Side-chain swaps in a minibinder against a Bacteroidota 3'-phosphoesterase

The target is a 3'-phosphoesterase from Bacteroidota, possibly one domain of a larger protein: MTALATYNKKRDFKDTPEPKGKAGKENQFRFVVQRHDATRLHYDFRLELDGVLKSWAVPKGPSMNPTDKRLAVMVEDHPVDYIDFSGTIPEGNYGAGEVEVWDEGMFFPVNEELEKITEKQALAALKKGELKIFMKGKKLEGGFVLVKFKKEGDNWLLIKHKDEYAVDKKYDIEKHRKSRS

The starting design is a 65-residue minibinder: MSFDDLIKEMLRLLESGDLDELLDYLEDNIVDIIEQLKSGKPSEEEKEIFDRIIEDYMRLWFGRR

In silico complex, binder last:
């Protein structure tokens, strides 16, 4: 009933092109990273789980460099239809600014051995504050972990696992934007 | 560096409005911050101050909207 209540409450759907909040039916384990050029630039990292997009605001965006510990602040769930949203959120609305998809693809929740786990196990891992995932995006590939650094609150880190996909050079997410054309 | 020193500098940056510098400082020190949080050395008050810094940072970074 209320999984998307906060999302819907913050928006006036007559004034924004954003989709109305409706929970999805079949989980496809998709992810999206959206670049949000608003009052201040940030990236939104979203994972399709439990019929919604579990969502984190990541001011510097994900990094493919395992030494980067990116702040990721968990925010309200988003509807699955938001996964391909791009465009202008008009001034006067929550989150006004330009949204573009930076990366997209599939992910798989995994255990310590990087073996796939079930959605139910992934949701339990989220509740405990540590979710390991294997990303199959156009830009993000391989293992990542989302980990809370305090039991209470919404403060997480998004960290690349050191695997064959990792880079060892400084990672500037803005230099990895896909072509606009 | 003590946890008190870390939060004092973050507060200074937050209060001056230097949000980009605050983020850089946080990320440069995040491993030390996490290790101290896990050690049990910071008081509950210090941990609460840290949480408030992050909350205020997010509010200011994303605006009032």
């Amino acid at each position: 009933m209320t999984a998307l209540a906060t999302y819907n409450k913050k928006r006036d759907f007559k004034d924004t092109p954003e989709p109305k909040g409706k929970a999805g039916k079949e989980n496809q384990f998709r992810f999206v990273v959206q670049r949000h050029d608003a009052t201040r630039l940030h990236y939104d990292f979203r994972l399709e789980l439990d019929g919604v997009l579990k969502s984190w605001a990541v001011p510097k965006g994900p990094s493919m460099n395992p030494t980067d510990k990116r702040l990721a602040v968990m925010v309200e769930d988003h509807p699955v239809d938001y996964i391909d949203f791009s465009g202008t959120i008009p001034e006067g609305n929550y989150g006004a600014g330009e949204v573009e998809v930076w990366d997209e693809g599939m992910f798989f929740p995994v255990n310590e051995e990087l073996e796939k786990i079930t959605e139910k196990q992934a949701l339990a891992a989220l509740k405990k504050g540590e979710l390991k995932i294997f990303m199959k995006g156009k830009k993000l590939e391989g293992g990542f972990v989302l980990v809370k650094f305090k039991k209470e609150g919404d403060n997480w880190l998004l960290i690349k696992h050191k695997d064959e996909y990792a880079v060892d050079k400084k990672y500037d997410i803005e230099k990895h934007r896909k072509s606009r054309s | 560096m003590s946890f008190d020193d870390l939060i004092k500098e973050m507060l200074r940056l937050l209060e001056s409005g230097d949000l980009d510098e605050l983020l850089d400082y946080l990320e440069d020190n995040i491993v030390d911050i996490i290790e101290q949080l896990k050690s049990g050395k910071p008081s509950e008050e210090e941990k609460e101050i840290f949480d408030r810094i992050i909350e205020d940072y997010m509010r200011l970074w994303f605006g009032r909207r």

The site on the target spans several strands and their neighboring loops. It offers nonpolar surface at Ala57, Pro59, Leu71, Val73, Phe149 and Leu157, alongside His42, Asn155 and the positively charged Arg40, Lys60, Lys69, Arg70 and Lys150. The binder meets it with helices 2 and 3. The structures here are computed, and every effect on binding is a prediction drawn from them, not a measurement.

1. Asp24→Trp, in binder helix 2, is predicted to weaken binding. The aspartate forms a salt bridge with target Lys60, whereas the tryptophan only grazes that lysine. The large ring apparently finds too little surface to repay the lost charge pair, and the starting design remains the best design so far.

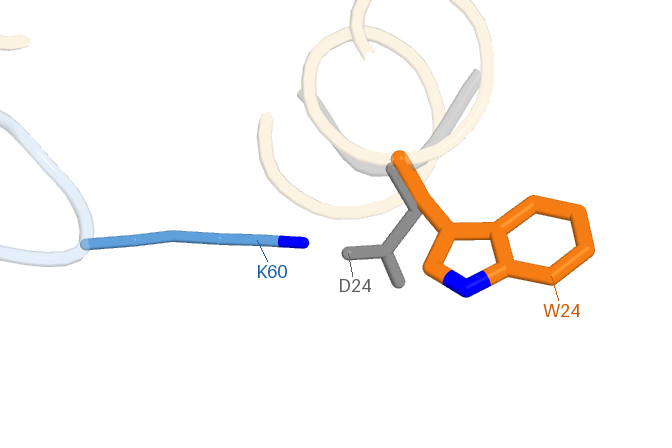
Binder Asp24→Trp beside target Lys60, with the old side chain in gray, the new one in orange and the target in blue. Here and below, any dashes link polar atoms that lie close in one sampled model; a bond that most other predictions lack is treated as absent in the text.

2. Lys47→Arg, in helix 3, leaves predicted binding about the same. The binder's lysine only brushes target Lys150, and the arginine finds no lasting partner, which suggests a peripheral position. Binder Glu27 picks up a hydrogen bond to the backbone of target Leu71, with no clear benefit, and the swap is not kept.

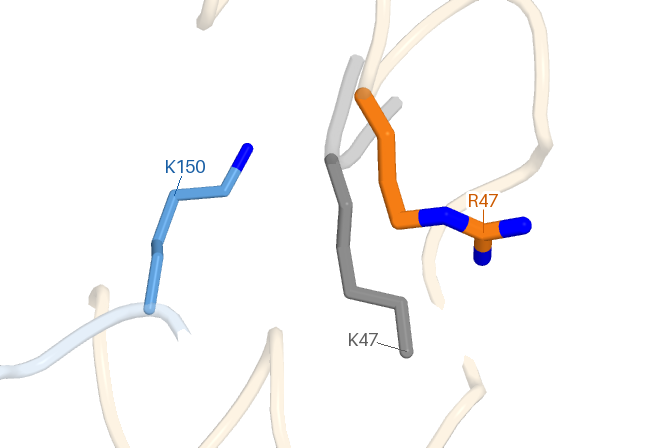
Binder Lys47→Arg, shown with target Lys150.

3. With Tyr57→Trp, in helix 3, the candidate comes out far ahead in the prediction. Tyrosine rests against target Leu71, while tryptophan covers both Leu71 and Pro59. The broader ring plausibly fits this nonpolar patch more fully. The hydrogen bond from binder Glu27 to the target's Leu71 backbone also appears, though it brings no clear gain in candidate 2. This becomes the best design so far.

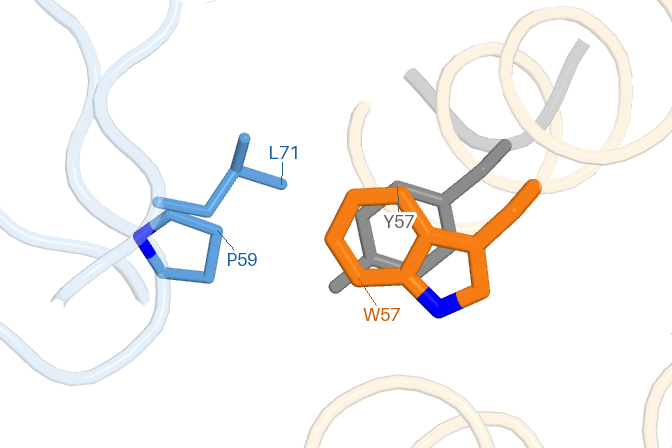
Binder Tyr57→Trp with target Pro59 and Leu71.

4. Phe62→Ser, in helix 3, is expected to reduce affinity sharply. The phenyl ring sits among target His42, Ala57, Pro59 and Val73, and the small, polar serine holds on to none of them. Binder Trp61 gains contact with target His42, but that seems a poor substitute for filling this largely nonpolar spot. Phe62 stays in the binder.

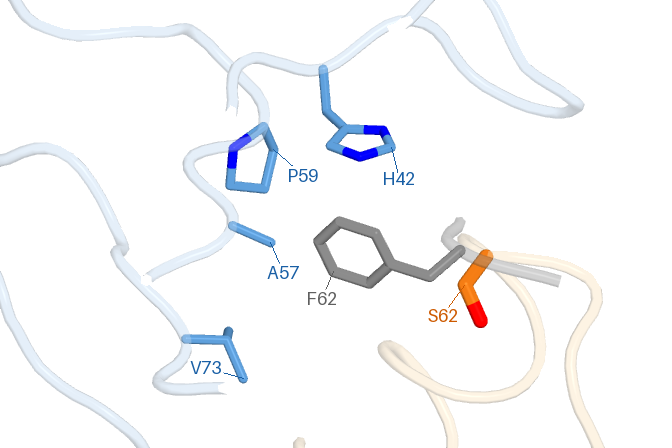
Binder Phe62→Ser with target His42, Ala57, Pro59 and Val73.

5. Leu26→His + Trp61→Phe, in helices 2 and 3, makes the candidate much less likely to bind, by the model. Histidine lies more firmly against target Leu71 than leucine does. Phenylalanine keeps the tryptophan's contacts with target Arg40 and Pro59 but, lacking a ring NH, loses its hydrogen bond to the backbone of target Leu41. Elsewhere, binder Leu23 leaves target Leu71, and binder Glu27 loses its packing against target Arg70 and its backbone hydrogen bond, while binder Val31 and Met58 gain contacts. Neither swap can be blamed alone, and the pair is dropped.

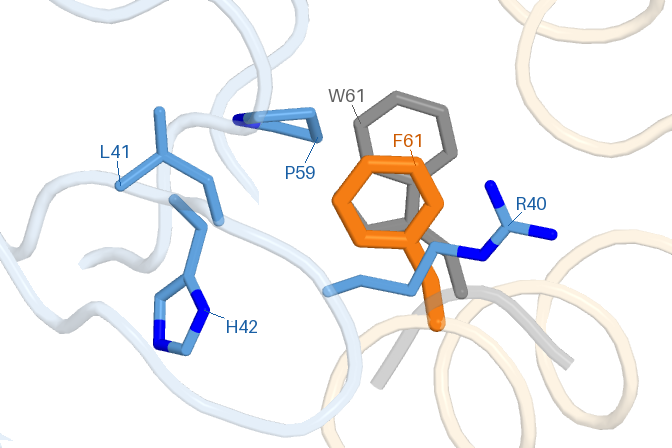
Binder Trp61→Phe with target Arg40, Leu41, His42 and Pro59.

6. For Phe50→Tyr, in helix 3, predicted binding is weaker. Phenylalanine touches target Phe149 and Lys150, whereas tyrosine keeps only the lysine. The added hydroxyl may be awkward to bury beside the target's aromatic ring, pushing the side chain away. The binder keeps Phe50.

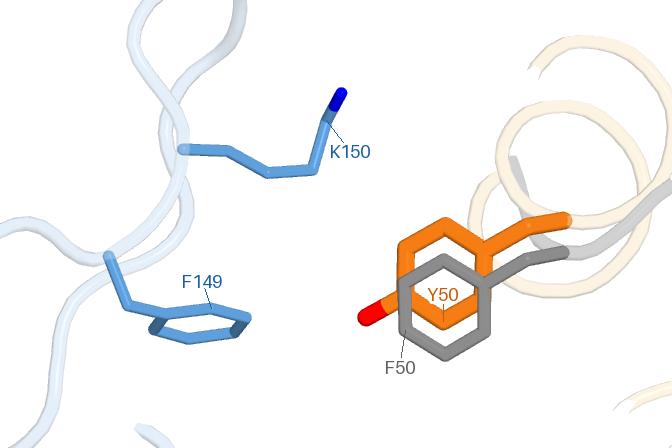
Binder Phe50→Tyr near target Phe149 and Lys150.

7. Ile54→Met, in helix 3, is predicted to strengthen binding. Isoleucine makes only glancing contact with target Asn155, while methionine reaches target Leu71. A longer, unbranched nonpolar chain probably adapts better to the space between the proteins. The best design so far now carries Met54 as well as Trp57.

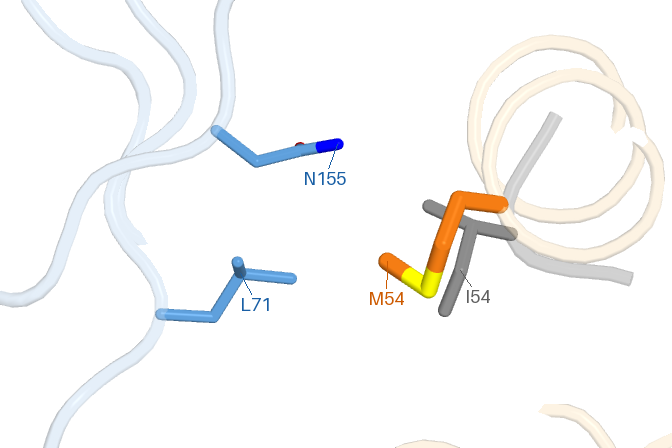
Binder Ile54→Met with target Leu71 and Asn155.

8. Ile30→Val + Leu37→Tyr, both in helix 2, comes out about level in the prediction. Valine retains the isoleucine's contacts with target Lys69, Phe149 and Leu157, and tyrosine lies against target Lys150 just as leucine does. Binder Leu26 also comes to touch target Phe149. The largely preserved contacts fit the unchanged outcome, and neither swap is carried forward.

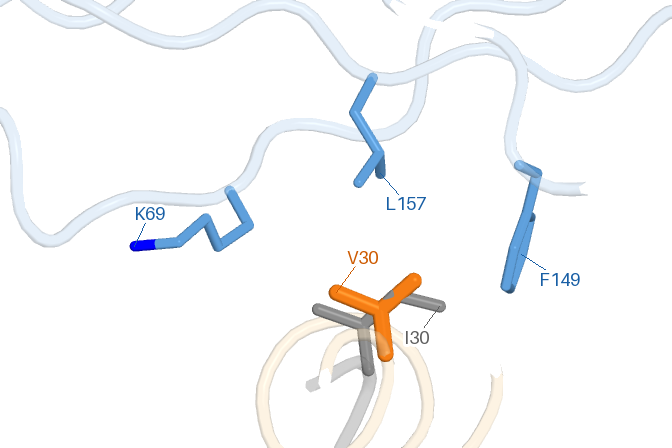
Binder Ile30→Val with target Lys69, Phe149 and Leu157.

9. Ile34→Val, in helix 2, is expected to leave affinity essentially unchanged. Both branched side chains meet target Phe149, so the extra carbon of isoleucine seems to add little. The binder stays with Ile34.

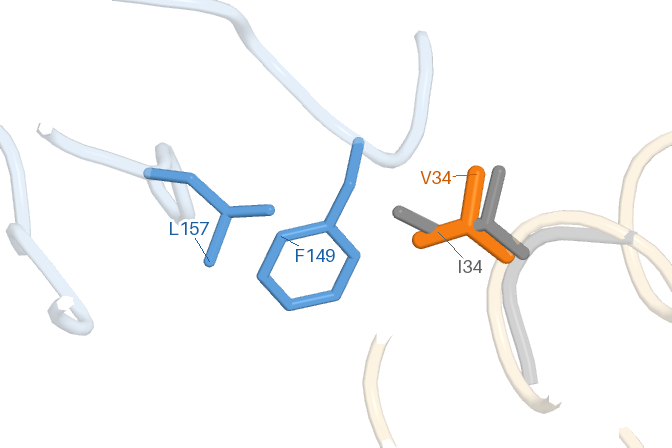
Binder Ile34→Val, shown with target Phe149 and Leu157.

10. After Trp57→His, the candidate is about as likely to bind as before, by the model. Histidine gives up the tryptophan's contacts with target Pro59 and Leu71, but binder Met58 now reaches both, and binder Met54 meets target Asn155. These flexible neighbors may compensate for the smaller ring. The best design so far keeps Trp57.

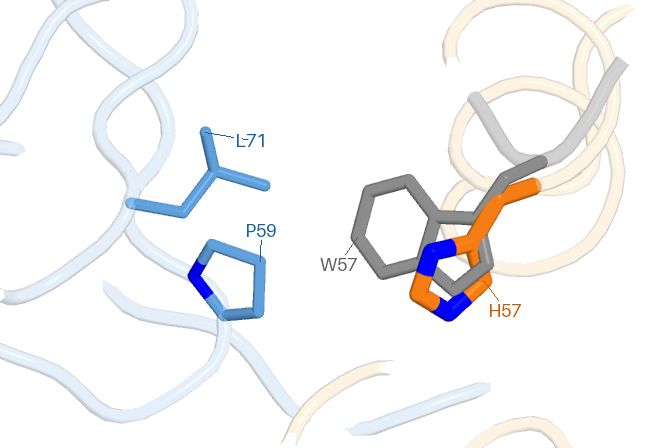
Binder Trp57→His with target Pro59 and Leu71.

11. Asp51→Leu + Phe62→Leu, both in helix 3, comes out far behind in the prediction. At binder position 51, a salt bridge with target Lys150 gives way to nonpolar contact with target Lys150 and Glu152. At position 62, leucine still meets target His42, Ala57 and Val73 but misses Pro59. Binder Leu37 also loses its hold on target Lys150. The missing charge pair, the missing ring or both could be responsible, and the candidate is set aside.

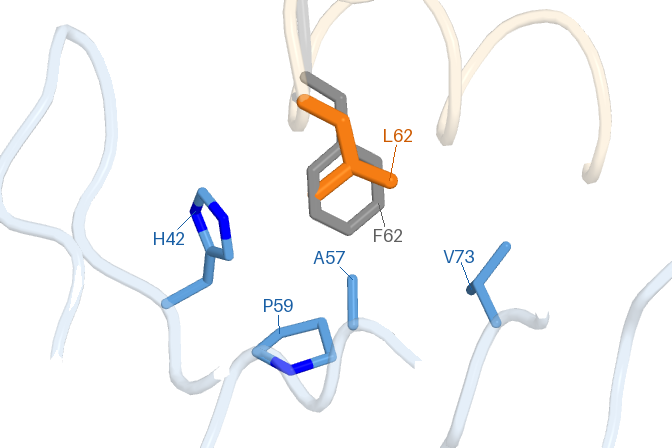
Binder Phe62→Leu among target His42, Ala57, Pro59 and Val73.

12. Glu27→Val + Arg65→Val, in helix 2 and at the binder's C-terminus, is predicted to weaken binding greatly. The glutamate lies along target Lys60, Lys69 and Arg70, forms salt bridges with Lys60 and Arg70, and hydrogen-bonds to the Leu71 backbone. Valine merely skims target Lys69, which binder Val31 now contacts. Neither residue at binder position 65 engages the target steadily here, so losing the glutamate is the likelier cause, although the swaps are not tested separately. Both are discarded.

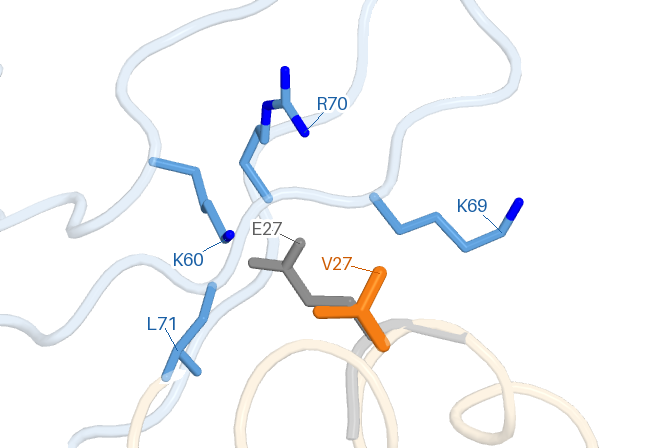
Binder Glu27→Val with target Lys60, Lys69, Arg70 and Leu71.

13. With Ile30→Val + Met54→Arg, predicted binding is much weaker. Valine again preserves the contacts with target Lys69, Phe149 and Leu157. Arginine touches and hydrogen-bonds to target Asn155, but it abandons target Leu71 and brings a positive charge close to target Lys150. Binder Phe50 loses contact with that lysine, while binder Ile33 gains target Phe149. Since the same valine is tolerated in candidate 8, suspicion falls mainly on the arginine. Neither swap is kept.

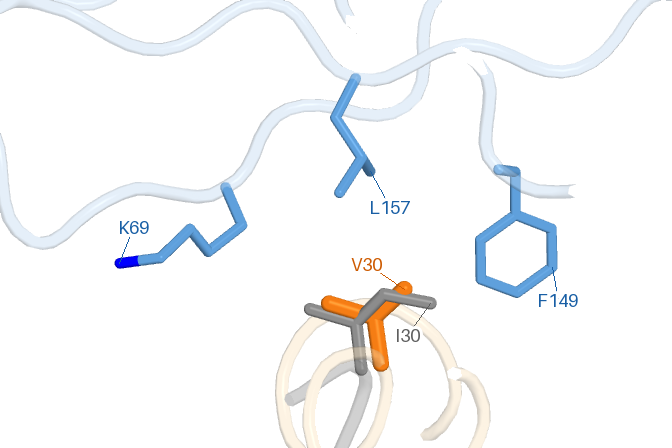
Binder Ile30→Val beside target Lys69, Phe149 and Leu157.

14. Trp57→Phe makes no clear difference to predicted binding. Phenylalanine stays against target Leu71 but no longer reaches target Pro59. Together with candidate 10, this suggests that the full tryptophan ring is dispensable in a binder that has Met54, despite the large gain in candidate 3. With no advantage to the swap, Trp57 remains.

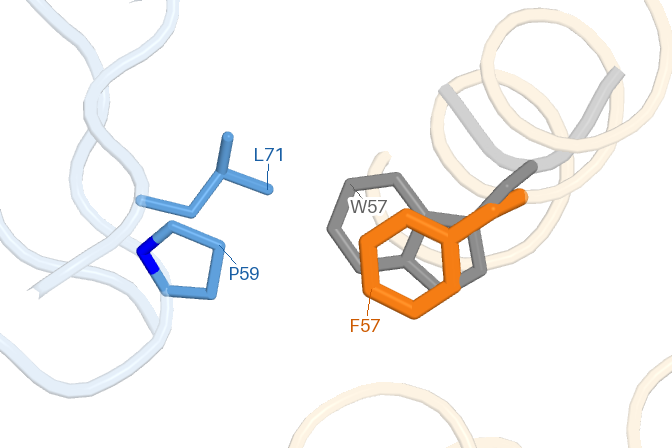
Binder Trp57→Phe with target Pro59 and Leu71.

15. Leu23→Met, in helix 2, is expected to reduce affinity by a wide margin. Methionine keeps the leucine's contacts with target Pro59 and Lys60 but loses target Leu71, and binder Glu27 no longer lies against target Arg70. Both side chains are nonpolar and similar in size, so leucine's branched shape may be what matters. The binder retains Leu23.

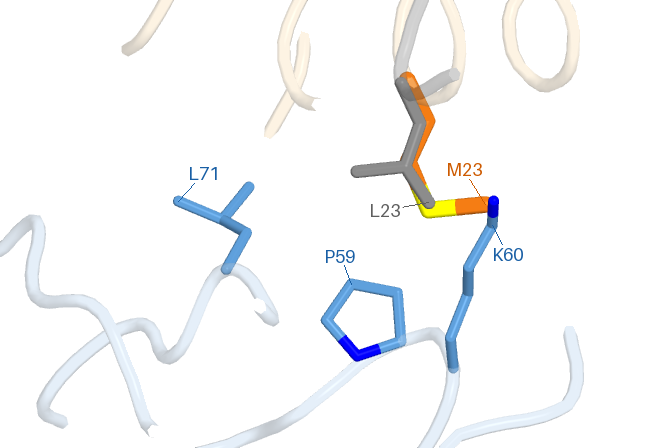
Binder Leu23→Met with target Pro59, Lys60 and Leu71.

16. Leu19→Asp + Leu37→Glu, at opposite ends of helix 2, leaves the candidate less likely to bind, by the model. The leucines lean on target Arg40 and Lys150 respectively, and the acids form salt bridges with those same partners. Binder Val31 also gains contact with target Lys69. Arginine and lysine have long hydrocarbon stems, and covering these may be worth more than charge pairs that must compete with water. The individual effects are unknown, and both leucines stay.

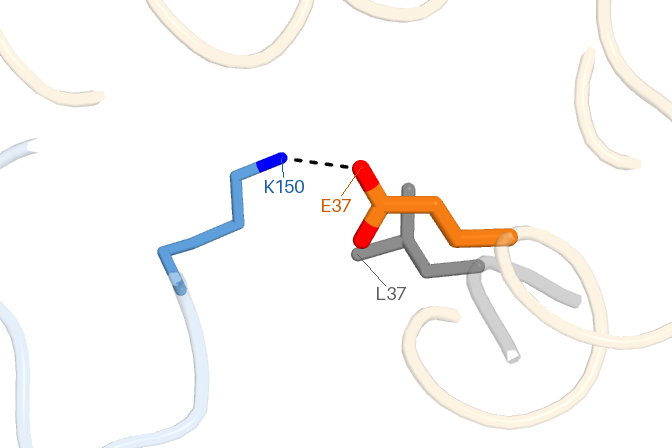
Binder Leu37→Glu beside target Lys150.

17. Leu19→Lys puts the candidate far behind in the prediction. Lysine still lies against target Arg40, as leucine does, but it now sets one positive charge next to another. Repulsion is the likely explanation, and the swap is dropped.

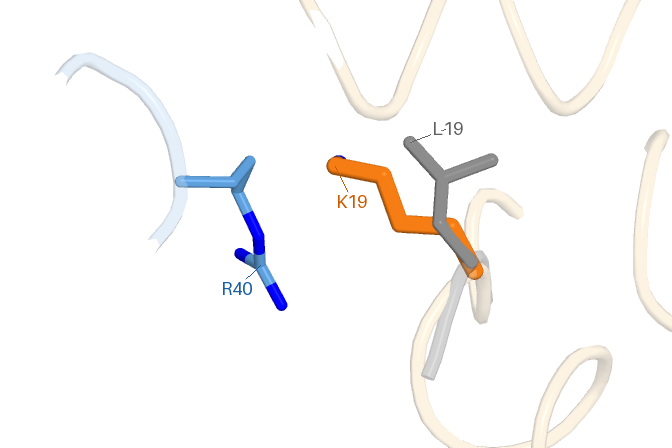
Binder Leu19→Lys beside target Arg40.

18. Ile30→Ser + Trp61→Phe, in helices 2 and 3, is expected to enhance affinity. Serine keeps contact with target Phe149 and Leu157 and releases target Lys69, which binder Val31 takes up. Phenylalanine meets target Arg40 and Pro59 like the tryptophan, which in this background has no hydrogen bond to target Leu41 to lose. Binder Leu26 gains target Phe149, and binder Glu27 settles against target Leu71 while losing its salt bridge to target Arg70. Binder Leu19 also leaves target Arg40. These mixed changes do not clearly explain the gain or assign it to either swap, and both are kept.

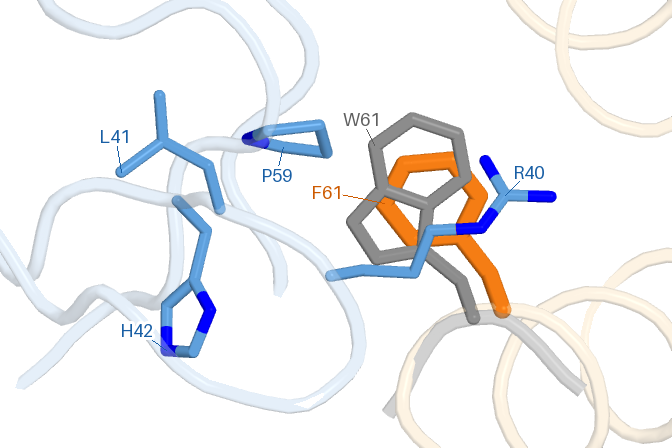
Binder Trp61→Phe, shown with target Arg40, Leu41, His42 and Pro59.

The best design overall carries Ile30→Ser + Ile54→Met + Tyr57→Trp + Trp61→Phe. It comes out far ahead of the start in the prediction, and its interface is modeled with confidence.

Its sequence is: MSFDDLIKEMLRLLESGDLDELLDYLEDNSVDIIEQLKSGKPSEEEKEIFDRIMEDWMRLFFGRR

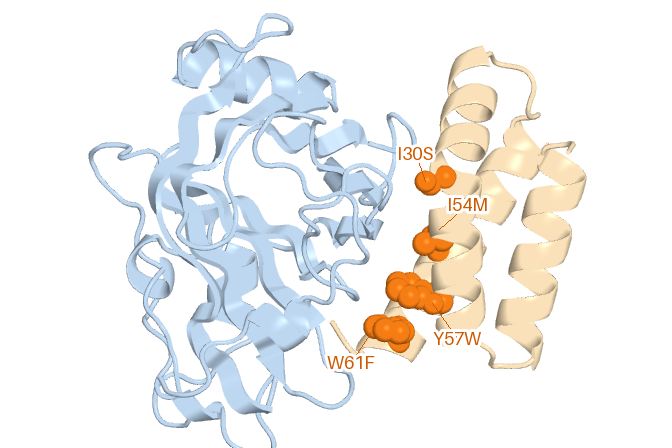
The whole final complex, with the target in pale blue, the binder in pale orange and the side chains that differ from the start as orange spheres.

For this target, the predictions favor well-fitted nonpolar coverage of its Pro59 and Leu71 and the adjoining His42, Ala57 and Val73. On the binder, that means leucine at 23, phenylalanine at 62 and methionine at 54. Tryptophan is strongly favored over tyrosine at 57, although phenylalanine and histidine do about as well as tryptophan once Met54 is present. An aromatic ring at binder position 61 covers target Arg40 and Pro59. Around target Phe149, the model prefers phenylalanine to tyrosine at binder position 50 and tolerates smaller residues at 30 and 34, with serine at 30 and phenylalanine at 61 supported only as a pair.

Among the target's positive charges, the predictions favor keeping the binder's acids: Asp24 and Glu27 facing target Lys60, and Asp51 facing target Lys150, though the evidence for Glu27 and Asp51 comes from paired swaps. More salt bridges are not automatically better, since leucines at binder positions 19 and 37 are preferred to a pair of acids. The changes to avoid, by the model, are shrinking binder position 62 to a small polar residue, trading the branched leucine at 23 for methionine, and placing a positive charge at 19, next to target Arg40, or probably at 54, next to target Lys150.